# Exploring a minibinder interface on a MarR family regulator

The target is a DNA-binding MarR family transcriptional regulator from Actinomycetes.

Target sequence: MTSSHRRGPRTADVSSAVESAAEVLTALWDRTQQTSRTRVSPSQMQALAIVERHGQINLNGLAAELDAIPSSASRLCDRLQAAGLLTRAASVHNRREVMLALTRDGRALLAEIGRNRHQALARILADMSPDGREALLTGLSEFNDAVRSAGADEPWEQHA

Starting minibinder: GGDDEDEERDAELRYLLDLLVKFAPLSNEISLYLFRFIARDFGLTRDQKRRLFYARQDYHFADADDPEEVERAARDLRRVADEVVEEQKARR

Modelled complex:
């Protein structure tokens, strides 16, 4: 007898649902990347997206956006540059500053992955009711806000 | 009583650390949130926080094209998680 109005689902039930959805999304992403010429890890994808959003960003800025320590960000950039997806260039405003930017291949790959992921989701979202999609959007927005509101507790977390 | 509450806390800590391990390679934001929640809610020591944070970093940012590095980073994070659980039990 769960007659109680408006109490909402228990946190444990919601956590289980989120975990299940994450597994579904992971499987979908794996399938979309099997048709791509270049595989990228989640951390590589995040880095490419951050650089694209800024147009140009230096290594310290990228590390901060990634919440990564500088050495991890540097290694990630080295791998992306070796793959031809990222390049380094002097800043227009400060020639001593090295800026990171996407190559044409990097922008194309990010766009391809985005299209493939959107297409993989489109069928599922179309099978949802409009109210269901609205609720999902609201819930995801609140979830993401909560995740991003958590602050660092230690200085070394800030060196990301 | 008290033993039941301790067992529930240990199970909760294990569950959250299992989620942290699962999400570490998938999402930087979620795994960081889990780390910060665990550190605060269970009162982790500075040393426990440092070990857990760096192991999570190593796993999330491991080179996906190097399966040996990925597997090593995953094992390291699981080992640190196990150590944290046992250390927390010993503090009670």

All structures and binding effects described here come from computation, not experiment.

## The binder's second helix

The first variant changes binder isoleucine 30 to leucine and is predicted to be neutral. Both side chains rest against the target's Phe143, and a contact appears elsewhere between binder Leu19 and target Glu19. These hydrophobic isomers seem interchangeable here, and the starting design remains the parent sequence.

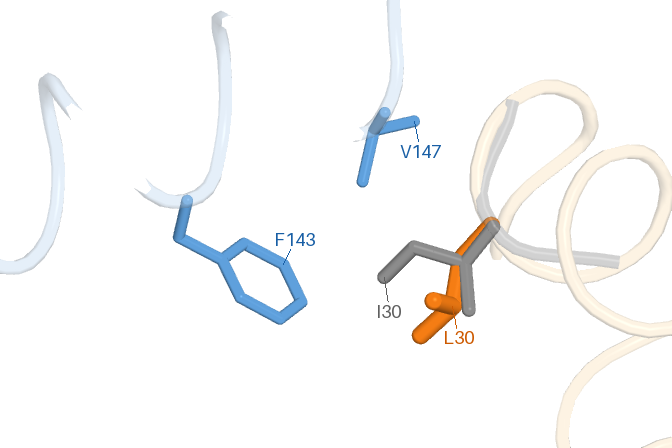
Isoleucine 30 to leucine near target Phe143 and Val147, with the old side chain in gray, the new one in orange and target residues in blue. The close-ups each come from a single predicted structure, whose polar contacts are dashed; the description keeps to bonds found in a majority of the models.

Changing phenylalanine 35 to tyrosine, on the same helix, also ranks level with the parent. Phe35 lies against target Trp156 and Glu157, whereas the tyrosine only grazes Trp156. Binder Lys22 meanwhile gains packing with target Glu19. The looser fit at position 35 has no evident cost, but the substitution is not kept.

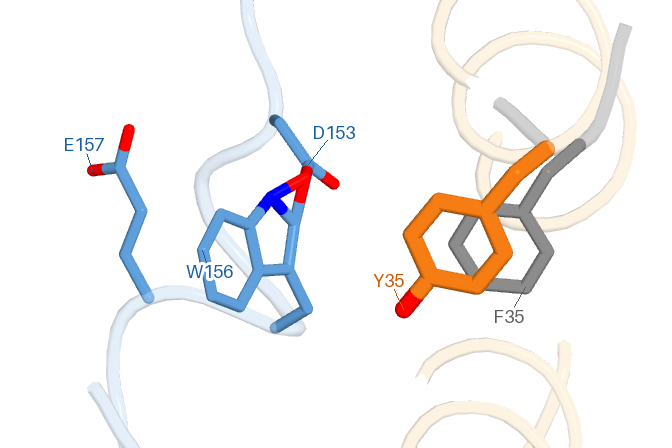
Phenylalanine 35 to tyrosine, with target Asp153, Trp156 and Glu157.

## The third helix and the loop beyond it

Substituting histidine 60 to arginine leaves predicted binding about the same. Like the histidine, arginine touches target Ser43, and it adds a hydrogen bond to target Gln46. An extra polar contact need not help, perhaps because it must compete with water and restrain a flexible side chain. His60 stays.

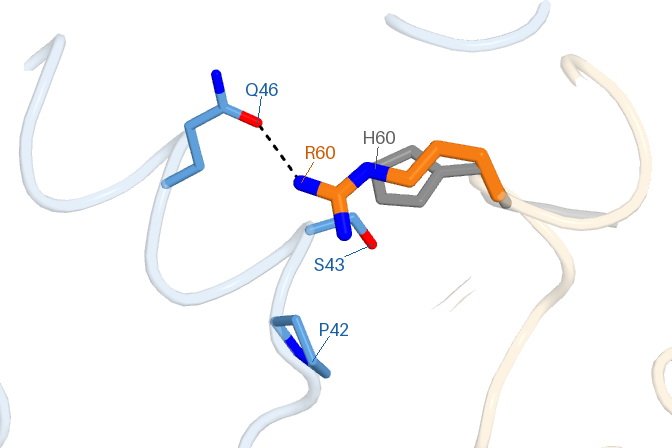
Histidine 60 to arginine, with target Pro42, Ser43 and Gln46.

Next door, phenylalanine 61 to aspartate gives a large predicted loss. The parent's ring nestles among target Ser43, Leu66, Ala68, Ser72 and Leu76, while its backbone hydrogen-bonds to target Arg79. With aspartate, the binder cannot be placed reliably on the target. A small, charged group probably leaves this largely nonpolar site unfilled and is costly to strip of water. The variant is discarded.

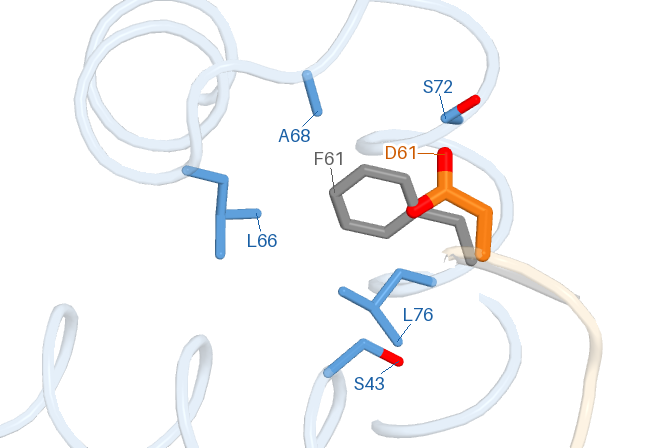
Phenylalanine 61 to aspartate, overlaid on the parent's pose, with target Ser43, Leu66, Ala68, Ser72 and Leu76.

One helical turn earlier, glutamine 57 to histidine is predicted to strengthen binding. Glutamine hydrogen-bonds to the backbone of target Asp67 and touches Ala68. Histidine bonds instead to the backbone of target Ile69 and packs against that residue, although binder Phe61 loses contact with target Leu76. The rigid ring may suit this target loop because it offers both a polar nitrogen and a flat packing surface. This variant becomes the parent sequence.

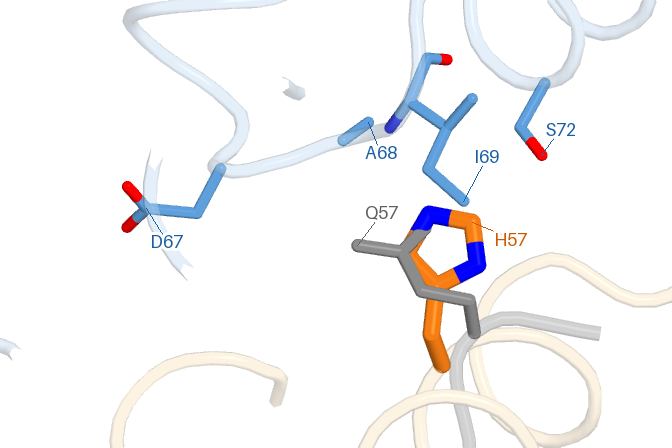
Glutamine 57 to histidine, with target Asp67, Ala68, Ile69 and Ser72.

With His57 in place, aspartate 63 to asparagine is predicted to have little effect. This binder loop residue both packs against target Arg79 and forms a salt bridge with it. The uncharged amide keeps only the packing, which suggests that the charge pair contributes little. The parent retains Asp63.

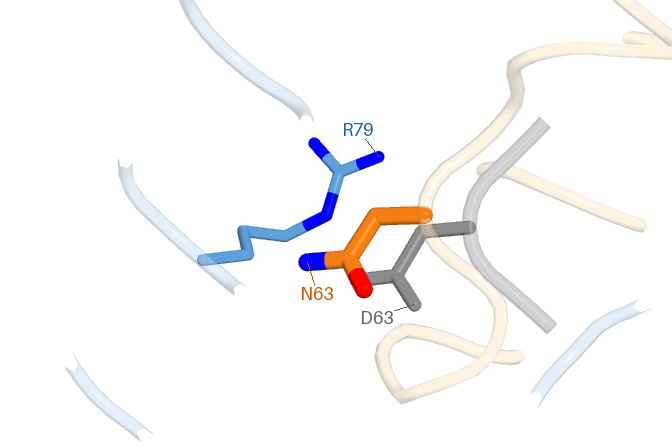
Aspartate 63 to asparagine, with target Arg79.

Histidine 60 to methionine ranks neither better nor worse. Methionine extends the contact from target Ser43 to Pro42. Elsewhere, binder Arg36 loses its hydrogen bond to the target's Gly151 backbone and its contact with Ala152, and binder Lys49 parts from target Trp156. The local gain and distant losses may offset each other, and the parent is unchanged.

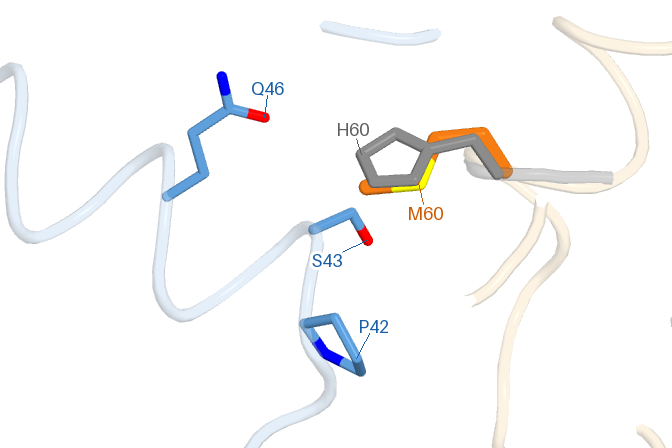
Histidine 60 to methionine, with target Pro42, Ser43 and Gln46.

At the same position, histidine 60 to phenylalanine produces a large predicted gain. The new ring covers target Pro42 as well as Ser43. Other contacts form too: binder Asn28 hydrogen-bonds to target Gln46, binder Tyr54 reaches target Ala160, and binder Phe61 regains target Leu76.

Methionine touches the same target residues as Phe60, so reaching Pro42 cannot be the whole explanation. Aromatic rings often stack well on proline, and a flat, nonpolar face plausibly fits better than polar histidine or flexible arginine and methionine. The parent sequence now carries both His57 and Phe60.

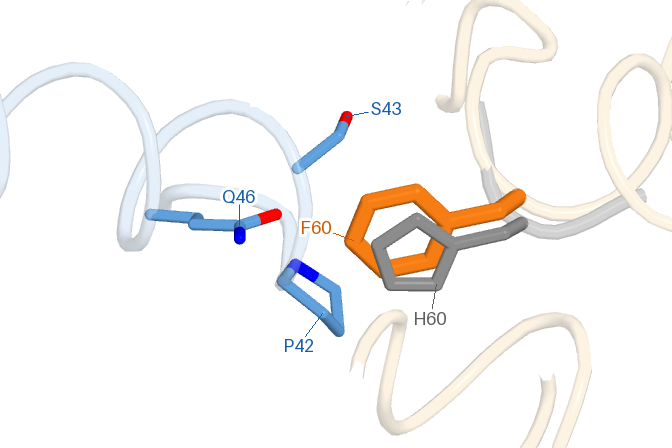
Histidine 60 to phenylalanine, with target Pro42, Ser43 and Gln46.

## The fourth helix and the Leu66 patch

Arginine 78 to glutamine, on the binder's fourth helix, is predicted to be neutral. Neither side chain makes a lasting contact with the target, so removing the charge has little at the interface to disturb. Arg78 remains.

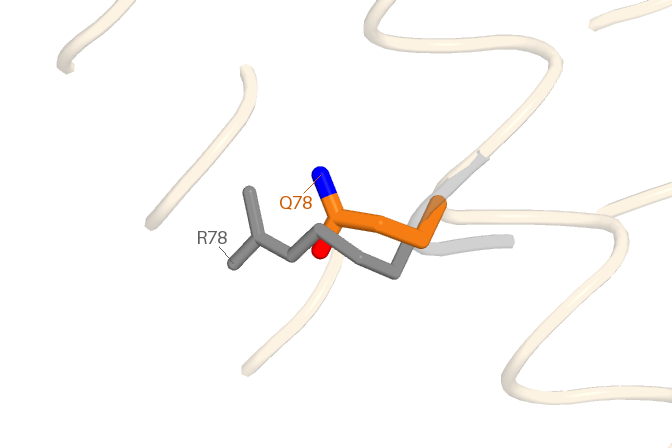
Arginine 78 to glutamine, with no target residue near enough to be drawn.

Back on the third helix, phenylalanine 61 to lysine is predicted to destabilize the complex severely. In the current parent, Phe61 sits against target Ser43, Leu66, Ala68 and Leu76. The lysine variant yields no trustworthy binding pose and is dropped. Since both negative and positive side chains fare badly, the likely problem is trading a hydrophobic ring for a charge of either sign.

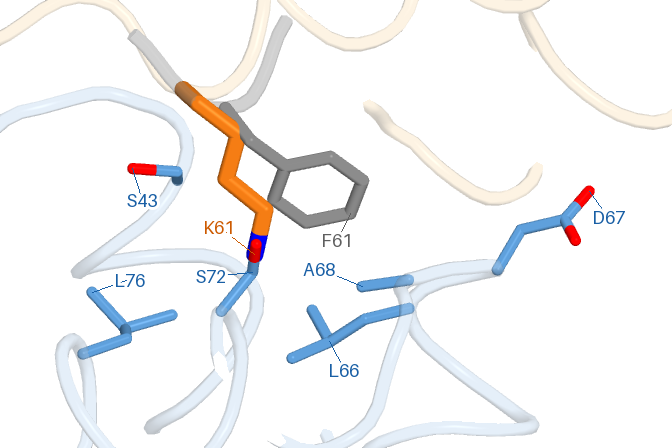
Phenylalanine 61 to lysine, with target Ser43, Leu66, Asp67, Ala68, Ser72 and Leu76.

## Around the target's Trp156

Phenylalanine 35 to tyrosine, now on the His57 and Phe60 parent, again makes no appreciable predicted difference. This time the ring preserves the packing with target Trp156 and Glu157 and adds a hydrogen bond to Glu157, while binder Tyr54 loses target Ala160. The hydroxyl can evidently find a partner without improving the ranking, so Phe35 stays.

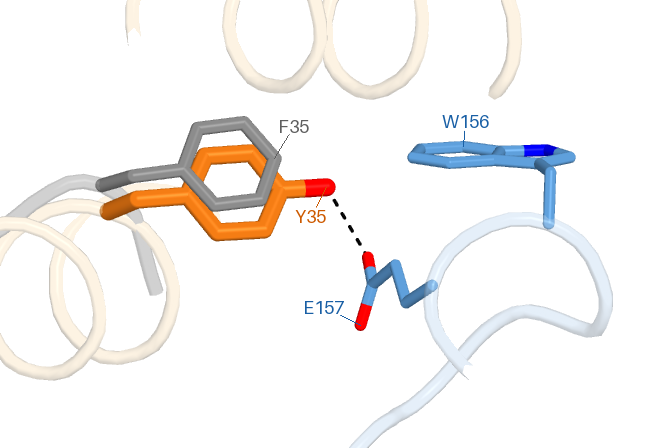
Phenylalanine 35 to tyrosine, with target Trp156 and Glu157.

On the third helix, phenylalanine 53 to leucine ranks alongside the parent. The smaller side chain gives up target Trp156 and Glu157 and meets Ala160 instead. Binder Phe35 also loses target Glu157, binder Arg36 loses target Ala152, and the salt bridge from binder Arg40 to target Asp153 disappears. The contacts alone do not explain why so much change costs so little. The substitution is not carried forward.

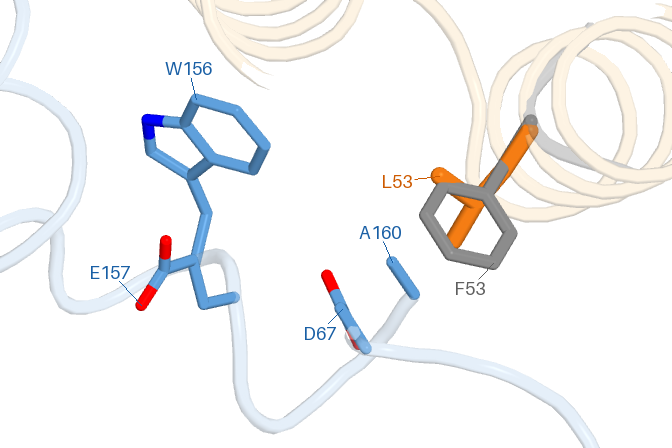
Phenylalanine 53 to leucine, with target Asp67, Trp156, Glu157 and Ala160.

A variant changing phenylalanine 35 to tryptophan is predicted to be neutral as well. The bigger ring leaves target Trp156 and Glu157 and only brushes His159. Binder Arg36 loses target Ala152 and its salt bridge to Glu157, binder Arg40 switches from target Asp153 to Glu154, and binder Phe23 picks up target Val18 and Glu19. The target's C-terminal tail may be pliable enough to accommodate different rings. The parent keeps phenylalanine.

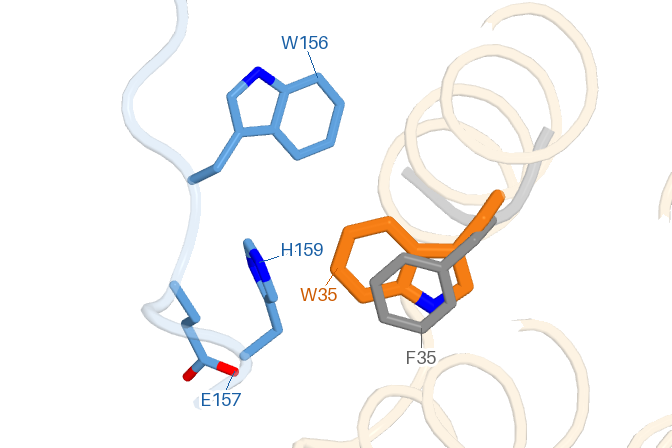
Phenylalanine 35 to tryptophan, with target Trp156, Glu157 and His159.

## The binder loop facing Arg79 and Ser41

Aspartate 63 to glutamate brings no predicted gain or loss. The longer acid preserves the packing and salt bridge with target Arg79 and also pairs with target Arg75, while binder Tyr54 loses target Ala160. Together with the asparagine result, this suggests that salt bridges here matter little, possibly because water screens them. Asp63 is retained.

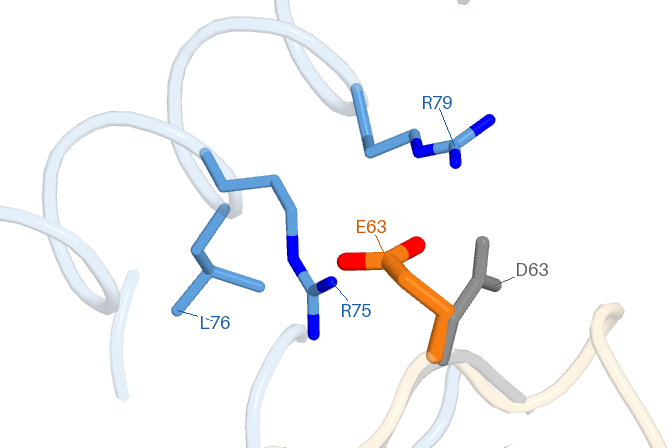
Aspartate 63 to glutamate, with target Arg75, Leu76 and Arg79.

For the neighboring alanine 64 to leucine, the ranking is essentially unchanged. Alanine only skims target Ser41, and leucine makes fuller contact with it. A small polar partner probably offers little hydrophobic surface to bury, and the parent stays as it is.

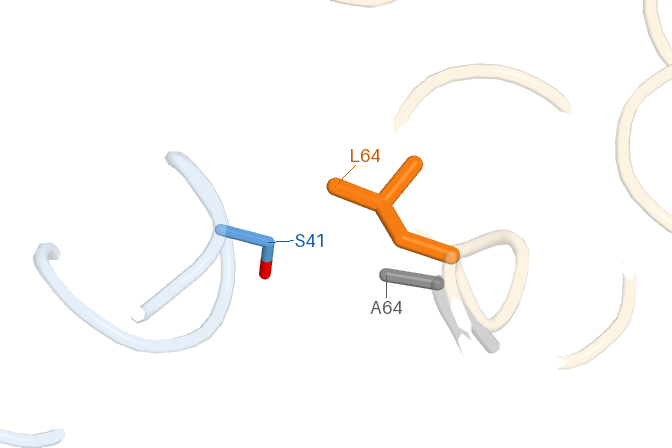
Alanine 64 to leucine, with target Ser41.

## The second helix and the target's tail

Arginine 36 to lysine is predicted to leave binding much as it is. Arginine packs against target Gly151 and Ala152, hydrogen-bonds to the Gly151 backbone and forms a salt bridge with Glu157. Lysine replaces all this with a contact to target Trp156. Binder Arg40 and Lys49 lose their salt bridges to target Asp153 and Glu154, respectively, and binder Phe35 loses target Glu157, while binder Phe53 gains target His159. Once more the tail's contacts seem to rearrange at little cost, and the substitution is not adopted.

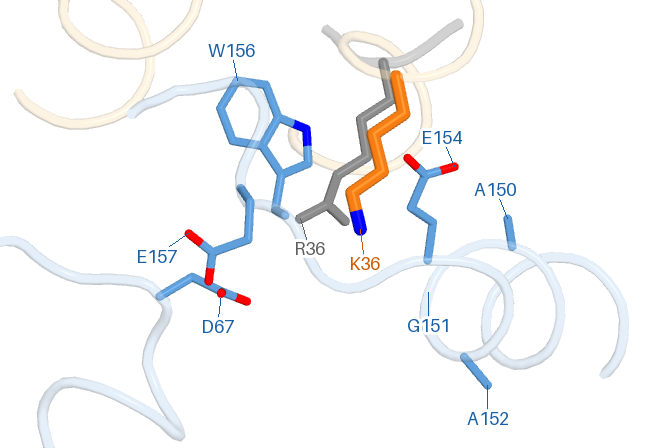
Arginine 36 to lysine, with target residues including Gly151, Ala152, Trp156 and Glu157.

## What this target asks of a binder

The best design combines glutamine 57 to histidine with histidine 60 to phenylalanine. It ranks far better than the starting design, and its interface is predicted with confidence.

Final minibinder: GGDDEDEERDAELRYLLDLLVKFAPLSNEISLYLFRFIARDFGLTRDQKRRLFYARHDYFFADADDPEEVERAARDLRRVADEVVEEQKARR

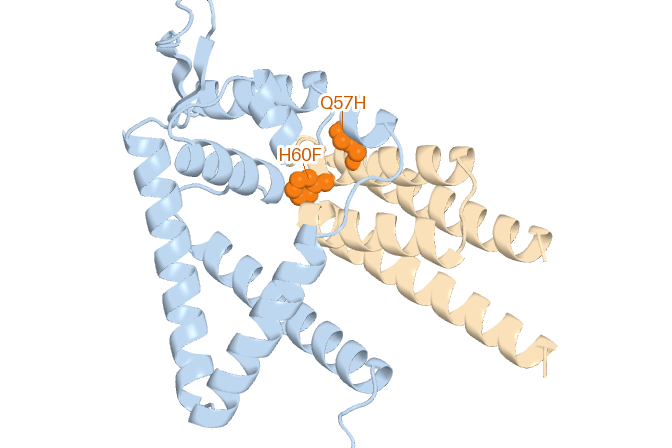
The final complex, with the target in pale blue, the binder in pale orange and the side chains that differ from the start as orange spheres.

The predictions favor a cluster of rings on the binder's third helix. They call for phenylalanine at position 61, against target Leu66, Ala68 and Leu76, and another at position 60, over target Pro42 and Ser43. At position 57 they prefer histidine to glutamine, apparently because it combines packing with a hydrogen bond to the target's Ile69 backbone.

Binder positions 30, 35, 36, 53, 63 and 64 also meet the target but tolerate the mostly conservative substitutions tried. Above all, the predictions argue against a charged residue at position 61, and they give little reason to chase extra hydrogen bonds or salt bridges around the target's tail and its Arg75 and Arg79.